Side-chain replacements in a nanobody against a bacterial nucleotidyl transferase domain protein

The target is a bacterial polymerase nucleotidyl transferase domain-containing protein.

Target sequence: MNKKVEIKQIAELIKEKLLINSIFLFGSYAYGNPDSDSDIDLCVVTNDEKRKLDIIREIRKLVMPFIKEPLDLLVYKVDEFNSRAAIKSTLEYKIKNEGILL

Starting nanobody, numbered sequentially like the target: QVQLQESGGGLVQPGGSLRLSCAASGDTFEKYTWGWYRQAPGHQRELVAVKGTSGITMYTESVKGRFTISRDNARKMVYLQMNSLKPEDTAVYYCNADKIVLIPDEIKRLDYWGQGTQVTVSS

In silico complex, binder last:
Amino acid sequence: MNKKVEIKQIAELIKEKLLINSIFLFGSYAYGNPDSDSDIDLCVVTNDEKRKLDIIREIRKLVMPFIKEPLDLLVYKVDEFNSRAAIKSTLEYKIKNEGILL
Amino acid sequence: QVQLQESGGGLVQPGGSLRLSCAASGDTFEKYTWGWYRQAPGHQRELVAVKGTSGITMYTESVKGRFTISRDNARKMVYLQMNSLKPEDTAVYYCNADKIVLIPDEIKRLDYWGQGTQVTVSS
Repeated sequence: MNKKVEIKQIAELIKEKLLINSIFLFGSYAYGNPDSDSDIDLCVVTNDEKRKLDIIREIRKLVMPFIKEPLDLLVYKVDEFNSRAAIKSTLEYKIKNEGILL
Repeated sequence: QVQLQESGGGLVQPGGSLRLSCAASGDTFEKYTWGWYRQAPGHQRELVAVKGTSGITMYTESVKGRFTISRDNARKMVYLQMNSLKPEDTAVYYCNADKIVLIPDEIKRLDYWGQGTQVTVSS
């Protein structure tokens, strides 16, 4: 199975189980040349009122059984992500403009 | 509300097959995300297979290629076909129905479980 197809399926699962506005793929699977040790890098943007740490734990519990790769997970509230992504020097700007929207 | 009842467990030899069934009663069957979980003695309950409302089907690496989740909307049944069973598949298997409901200014998760069915794979 193509890894990008697998990652899209993971993103669909996350959206089915949690209230999610957007999920971006970034890092080597989005822009680079991934190898067998590469993290899957996901940026999750949400208006869910739960604390970010609780959302992170829920996503990890949901996803980790289905992947072999390490999961690098960033979680933002929508207004926080938009504020950071408006600044060209930030990681969030790069994710919004160069990442893969899933 | 949804009520779930699993069946089809039992004792089987390694390499054998079982088909677990989950009978659902209650409201709209096809609007739930369906999952099969398992719990071995001394271990936490773990997700094994999921079938989403979008048609997505995912399996954990330990069962991929051996297990198949399916559903029959007319009979309100969800199945787990388990082939090539191994001793490490020994566990109580639970059926799960889950959905997120958006109510004005509130997110509510509806989460229903069956009572479980034992699967034992003899060594």

All structures and outcomes here are computed, so they describe binding as a model predicts it and not as anyone has measured it.

The first design combines G52K and M58F in the nanobody's CDR2 and is a poorer predicted binder than the starting sequence, which remains the baseline. Beforehand, G52 only grazes target E16, while M58 lies against target Q9, I10, L13 and F66. The variant cannot be placed reliably. A lysine might pair with the nearby glutamates and a phenylalanine might suit the hydrophobic patch, but either could crowd the interface, and their effects cannot be separated.

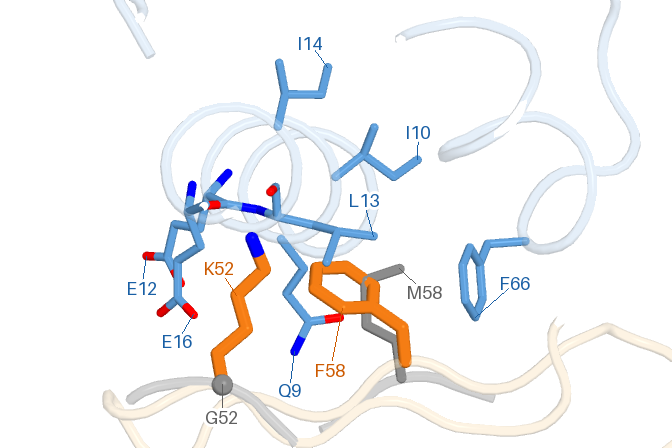
G52K and M58F laid onto the earlier pose near target Q9, L13, E16 and F66, with old side chains gray, new ones orange and target residues blue. Each close-up shows one of several predicted models, with close polar atoms joined by dashes; a bond that most other predictions lack is treated as absent in the text.

D111N, in CDR3, leaves predicted binding essentially unchanged. Neither the acid nor the amide makes a lasting contact with the target, so the charge appears to matter little, and D111 stays.

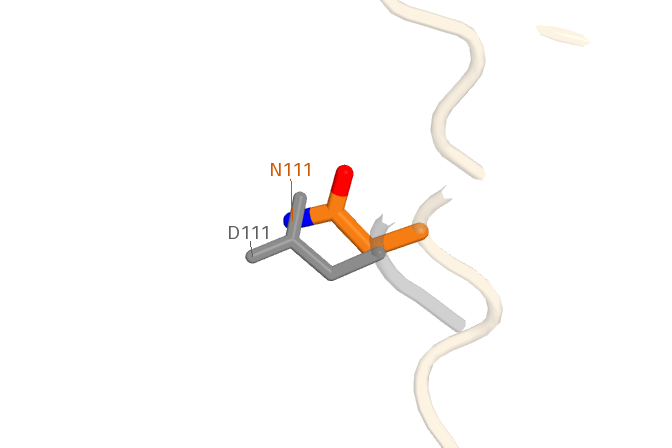
D111N, with no target residue close enough to be drawn.

Pairing S54N in CDR2 with D98P in CDR3 gives a predicted loss. In the baseline, S54 hydrogen-bonds to target E16, partly through the backbone, and D98 forms a salt bridge with target K17. The variant's position is uncertain. Proline cannot form that bridge and constrains the loop, though the asparagine may share the blame.

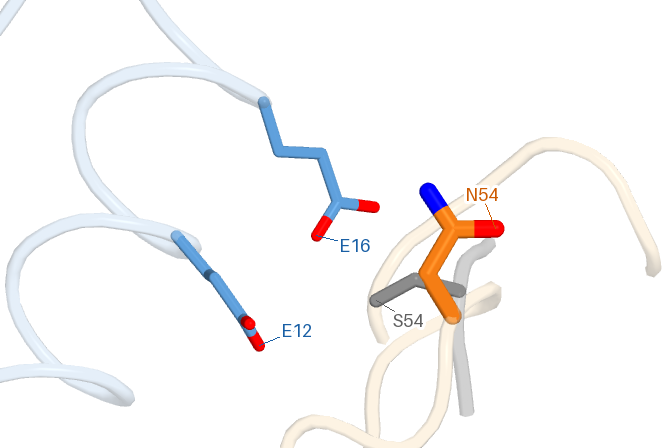
S54N beside target E12 and E16.

With L102V in CDR3, the design ranks about level with the baseline. L102 only brushes target L19, so shortening it probably sacrifices little, although the variant has no dependable pose to confirm this. Neither this replacement nor the preceding pair is kept.

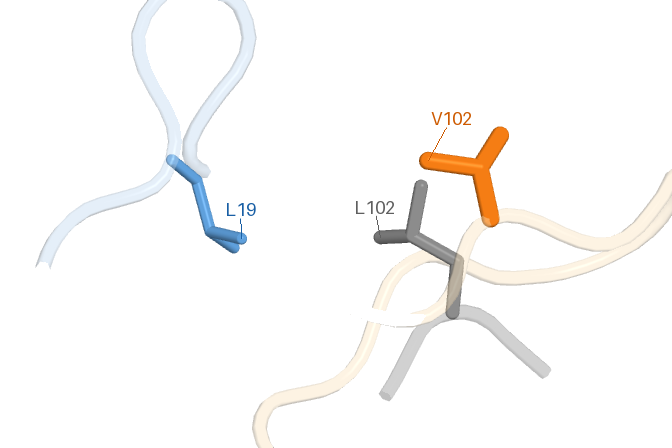
L102V beside target L19.

G52L and T53A together, both in CDR2, bring a large predicted gain. Where glycine offered no side chain, L52 now rests against E12, L13 and E16 on a target helix. Leucine plausibly fills a gap, covering the target leucine and the nonpolar stems of the glutamates. A53 gives up the threonine's side-chain hydrogen bond to E16 but keeps the backbone one. Elsewhere, nanobody Q44 and N96 gain hydrogen bonds to target K61 and K17, respectively, while nanobody I100 loses its packing with target L18. The gain belongs to the pair, which enters the baseline.

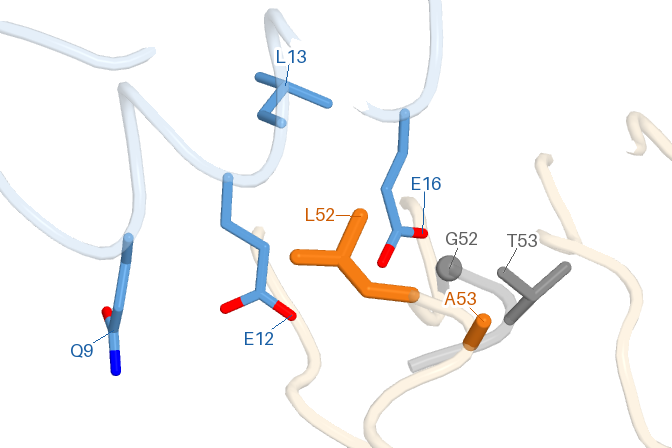
G52L and T53A with target Q9, E12, L13 and E16.

A design carrying L52F and S54E ranks far lower. The baseline has L52 seated on the target helix and S54 hydrogen-bonded to target E12, whereas the variant finds no convincing arrangement. The aromatic ring may be too bulky, and the new glutamate may be repelled by target E12 and E16.

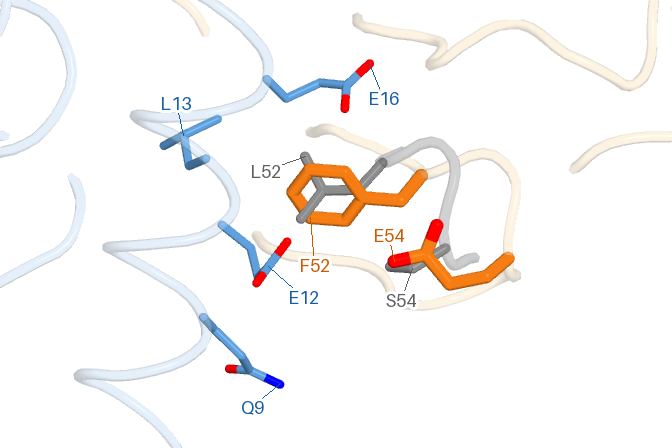
L52F and S54E with target Q9, E12, L13 and E16.

L52N alone makes predicted binding much weaker, and the model no longer settles on a complex. Asparagine is close to leucine in size but polar, which suggests that the site around target L13 needs a nonpolar partner as well as a filled space. The baseline retains L52 and S54.

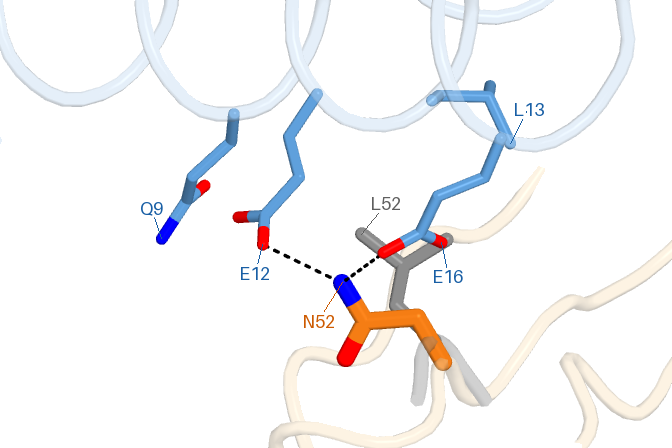
L52N with target Q9, E12, L13 and E16.

The design with M58L is a better predicted binder and becomes the baseline. L58 keeps the methionine's contacts with target Q9, L13 and F66, but not with I10. Nanobody S54 trades its hydrogen bond to target E12 for a backbone one to E16, and I100 returns to target L18. Leucine is less flexible than methionine and may fit this hydrophobic patch more snugly, even without reaching as far.

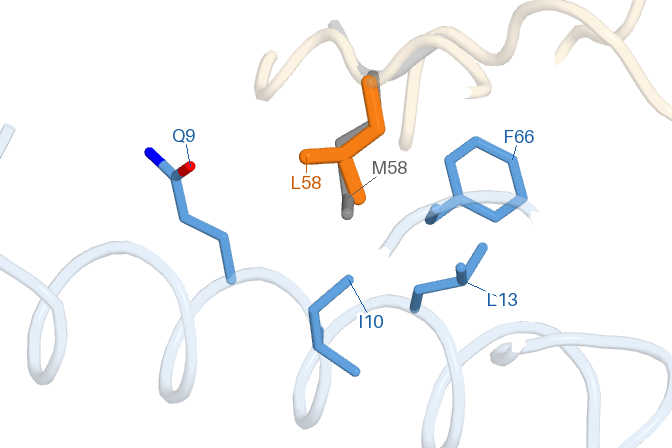
M58L with target Q9, I10, L13 and F66.

Combining L52P with R109F in CDR3 produces a large predicted loss and no trustworthy pose. Baseline R109 hydrogen-bonds to the backbone of target K17, although it also sits near that lysine's positive charge. Phenylalanine would remove both the repulsion and the bond, while proline would take away the leucine's reach to the helix.

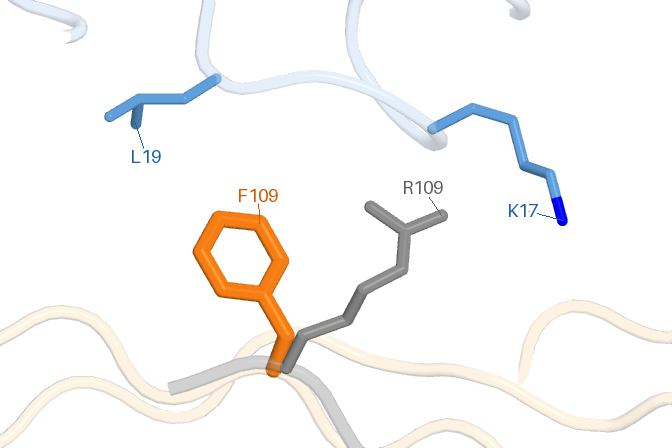
R109F laid onto the earlier pose beside target K17 and L19.

L52E with L58N yields a much poorer predicted binder, whose placement is unresolved. Both baseline leucines touch target L13, and the replacements put polar groups on this hydrophobic surface. The glutamate would also bring a negative charge close to target E12 and E16. Both leucines stay.

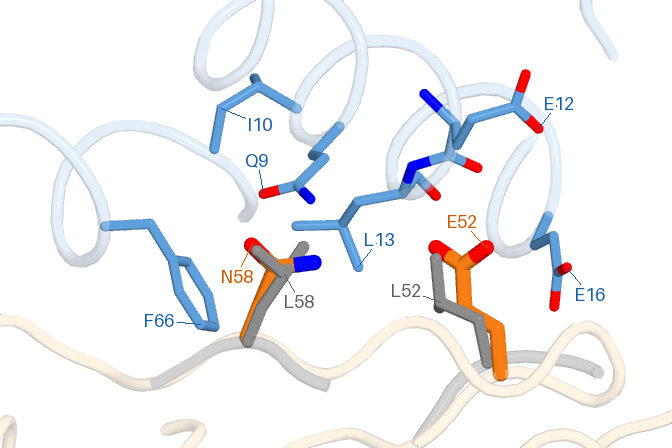
L52E and L58N laid onto the earlier pose near target E12, L13, E16 and F66.

For I100L in CDR3, the ranking hardly moves. Packing with target L18 gives way to glancing contacts with E16, L18 and L19, while nanobody V50 gains contact with target F66. This position seems to tolerate a different shape of the same size, but I100 is retained.

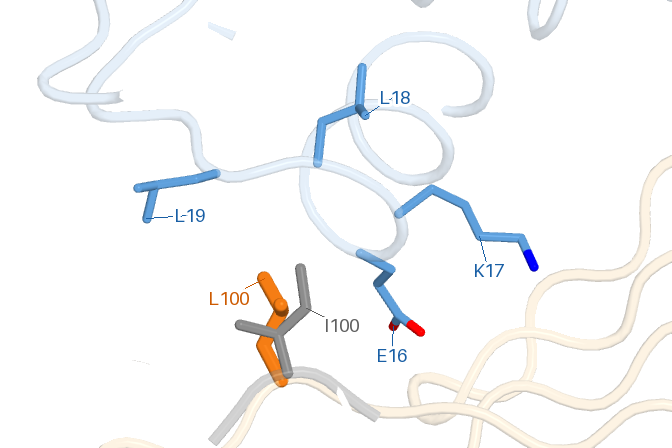
I100L with target E16, K17, L18 and L19.

Predicted binding is weaker with I100V, which is also set aside. The valine meets target L19 in place of L18. Since leucine is tolerated, the loss of a carbon may leave this target loop less well covered.

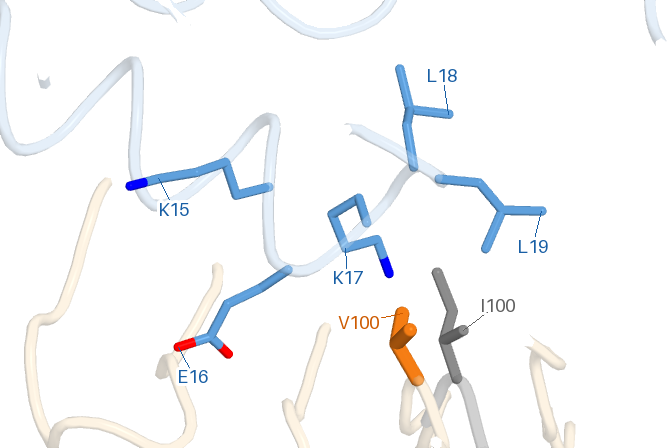
I100V near target K17, L18 and L19.

T33D in CDR1, together with L52P, ranks far below the baseline. T33 hydrogen-bonds to target E16, where aspartate would set one acid against another, and proline again removes the leucine's packing. With no reliable structure for the variant, the share of each is unknown.

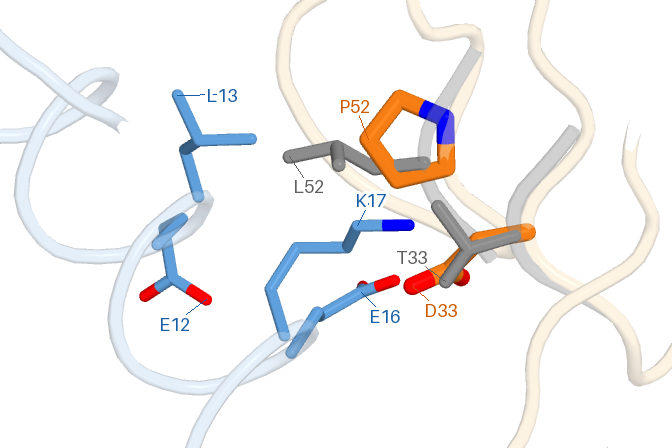
T33D and L52P laid onto the earlier pose with target E12, L13, E16 and K17.

The CDR2 pair V50W and A53L results in a large predicted loss. In the baseline, V50 touches target L13 and A53 makes its backbone hydrogen bond to target E16. The variant cannot be positioned with confidence, perhaps because one or both larger side chains hold the surfaces apart.

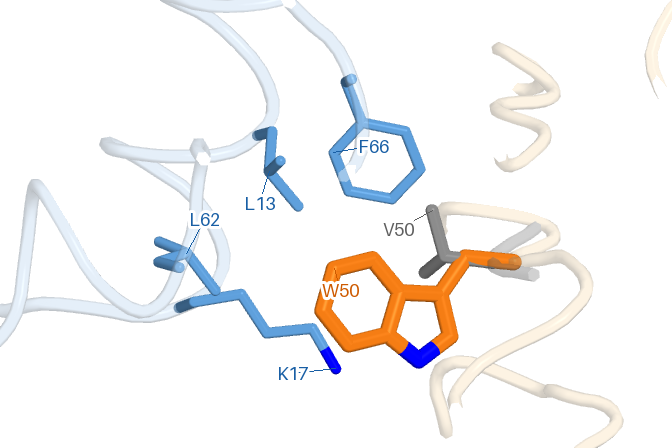
V50W with target L13, K17, L62 and F66.

When L52E accompanies I107L in CDR3, predicted binding is much weaker and the pose is again uncertain. I107 ordinarily lies against target L19, and leucine is a conservative substitute. An acid between target E12 and E16 is the likelier cause, though it is not tested alone. None of these three pairs is carried forward.

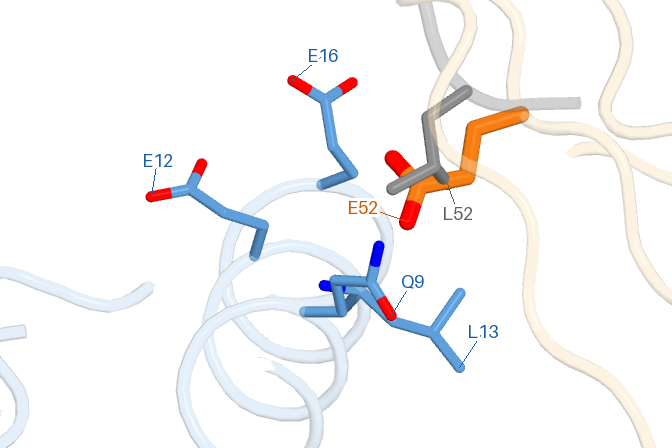
L52E with target Q9, E12, L13 and E16.

L58I ranks far lower than the baseline and is dropped. Isoleucine touches the same target residues, Q9, L13 and F66, and nanobody E61 even gains a salt bridge with target K68, so the contacts do not explain the loss. Branching next to the backbone, which leucine and methionine both lack, may fit poorly here.

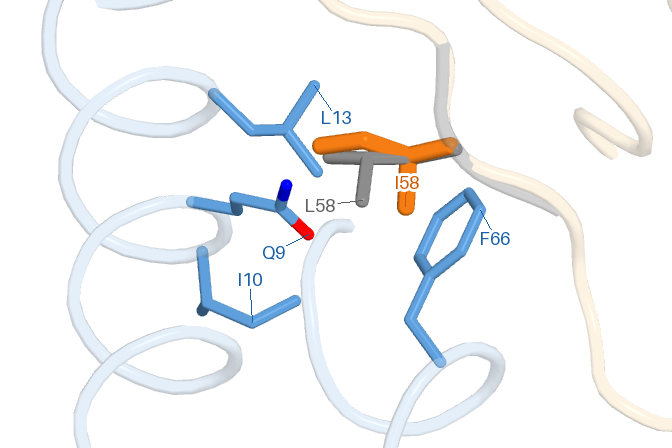
L58I with target Q9, I10, L13 and F66.

L52Q gives a much poorer predicted binder, with no well-defined complex. Glutamine could in principle hydrogen-bond to target E12 or E16, but, as with asparagine, an amide appears to be no substitute for nonpolar contact with target L13.

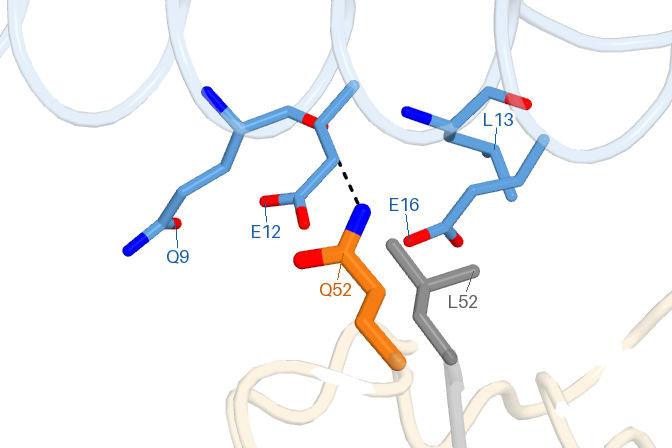
L52Q with target Q9, E12, L13 and E16.

On its own, L52P causes a large predicted loss. The variant again lacks a credible pose, probably because proline reaches less far toward the helix and restricts the CDR2 backbone. This replacement alone could account for the losses of both pairs containing it, so those say little about R109F or T33D. The baseline keeps L52.

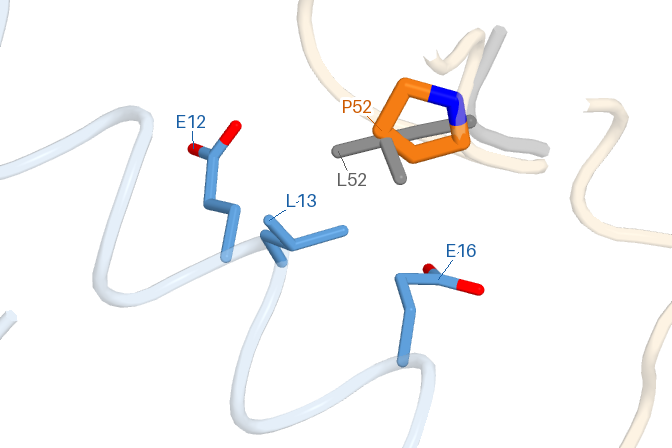
L52P with target E12, L13 and E16.

With T33I, predicted binding is stronger, and the replacement is kept. The threonine's hydrogen bond to target E16 is exchanged for packing against E16 and K17. Nanobody S54 gains a further hydrogen bond to E16, and V50 shifts from target L13 to F66. Isoleucine probably covers the nonpolar stems of the two charged residues while leaving their tips free for polar partners.

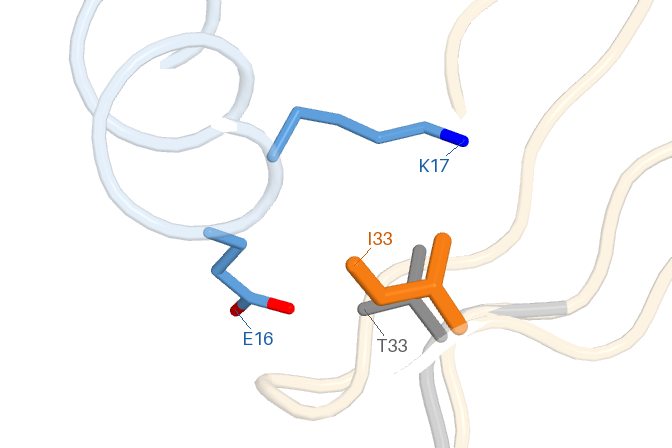
T33I with target E16 and K17.

This design is the best of the series. It carries T33I, G52L, T53A and M58L, ranks far above the starting nanobody and has a confidently predicted interface.

Final sequence: QVQLQESGGGLVQPGGSLRLSCAASGDTFEKYIWGWYRQAPGHQRELVAVKLASGITLYTESVKGRFTISRDNARKMVYLQMNSLKPEDTAVYYCNADKIVLIPDEIKRLDYWGQGTQVTVSS

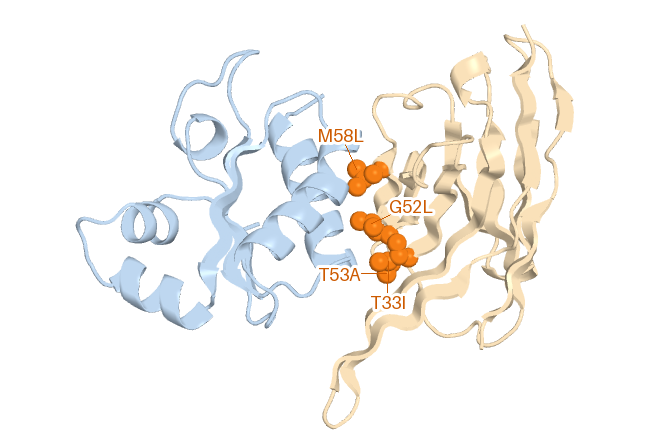
The final complex, with the target pale blue, the nanobody pale orange and side chains that differ from the start shown as orange spheres.

The predictions favor a binder that covers target L13, F66 and the stems of the neighboring charged residues with medium-sized aliphatic side chains. Leucine is preferred at nanobody positions 52 and 58, and isoleucine at 33. Nanobody L47, V50 and T60 meet target F66, and I56 meets Q9 and E12, while I100 and I107 cover target L18 and L19, with leucine also acceptable at 100. Polar contacts in the final model center on target E16, held by nanobody A53 and S54, and on target K17, held by Y37, D98 and R109, although their individual worth is untested.

The predictions disfavor amides or proline at 52, isoleucine at 58 and valine at 100. Less certainly, because the evidence comes from paired replacements, they also argue against acids facing target E12 and E16 and against bulky aromatics at 50, 52 and 58.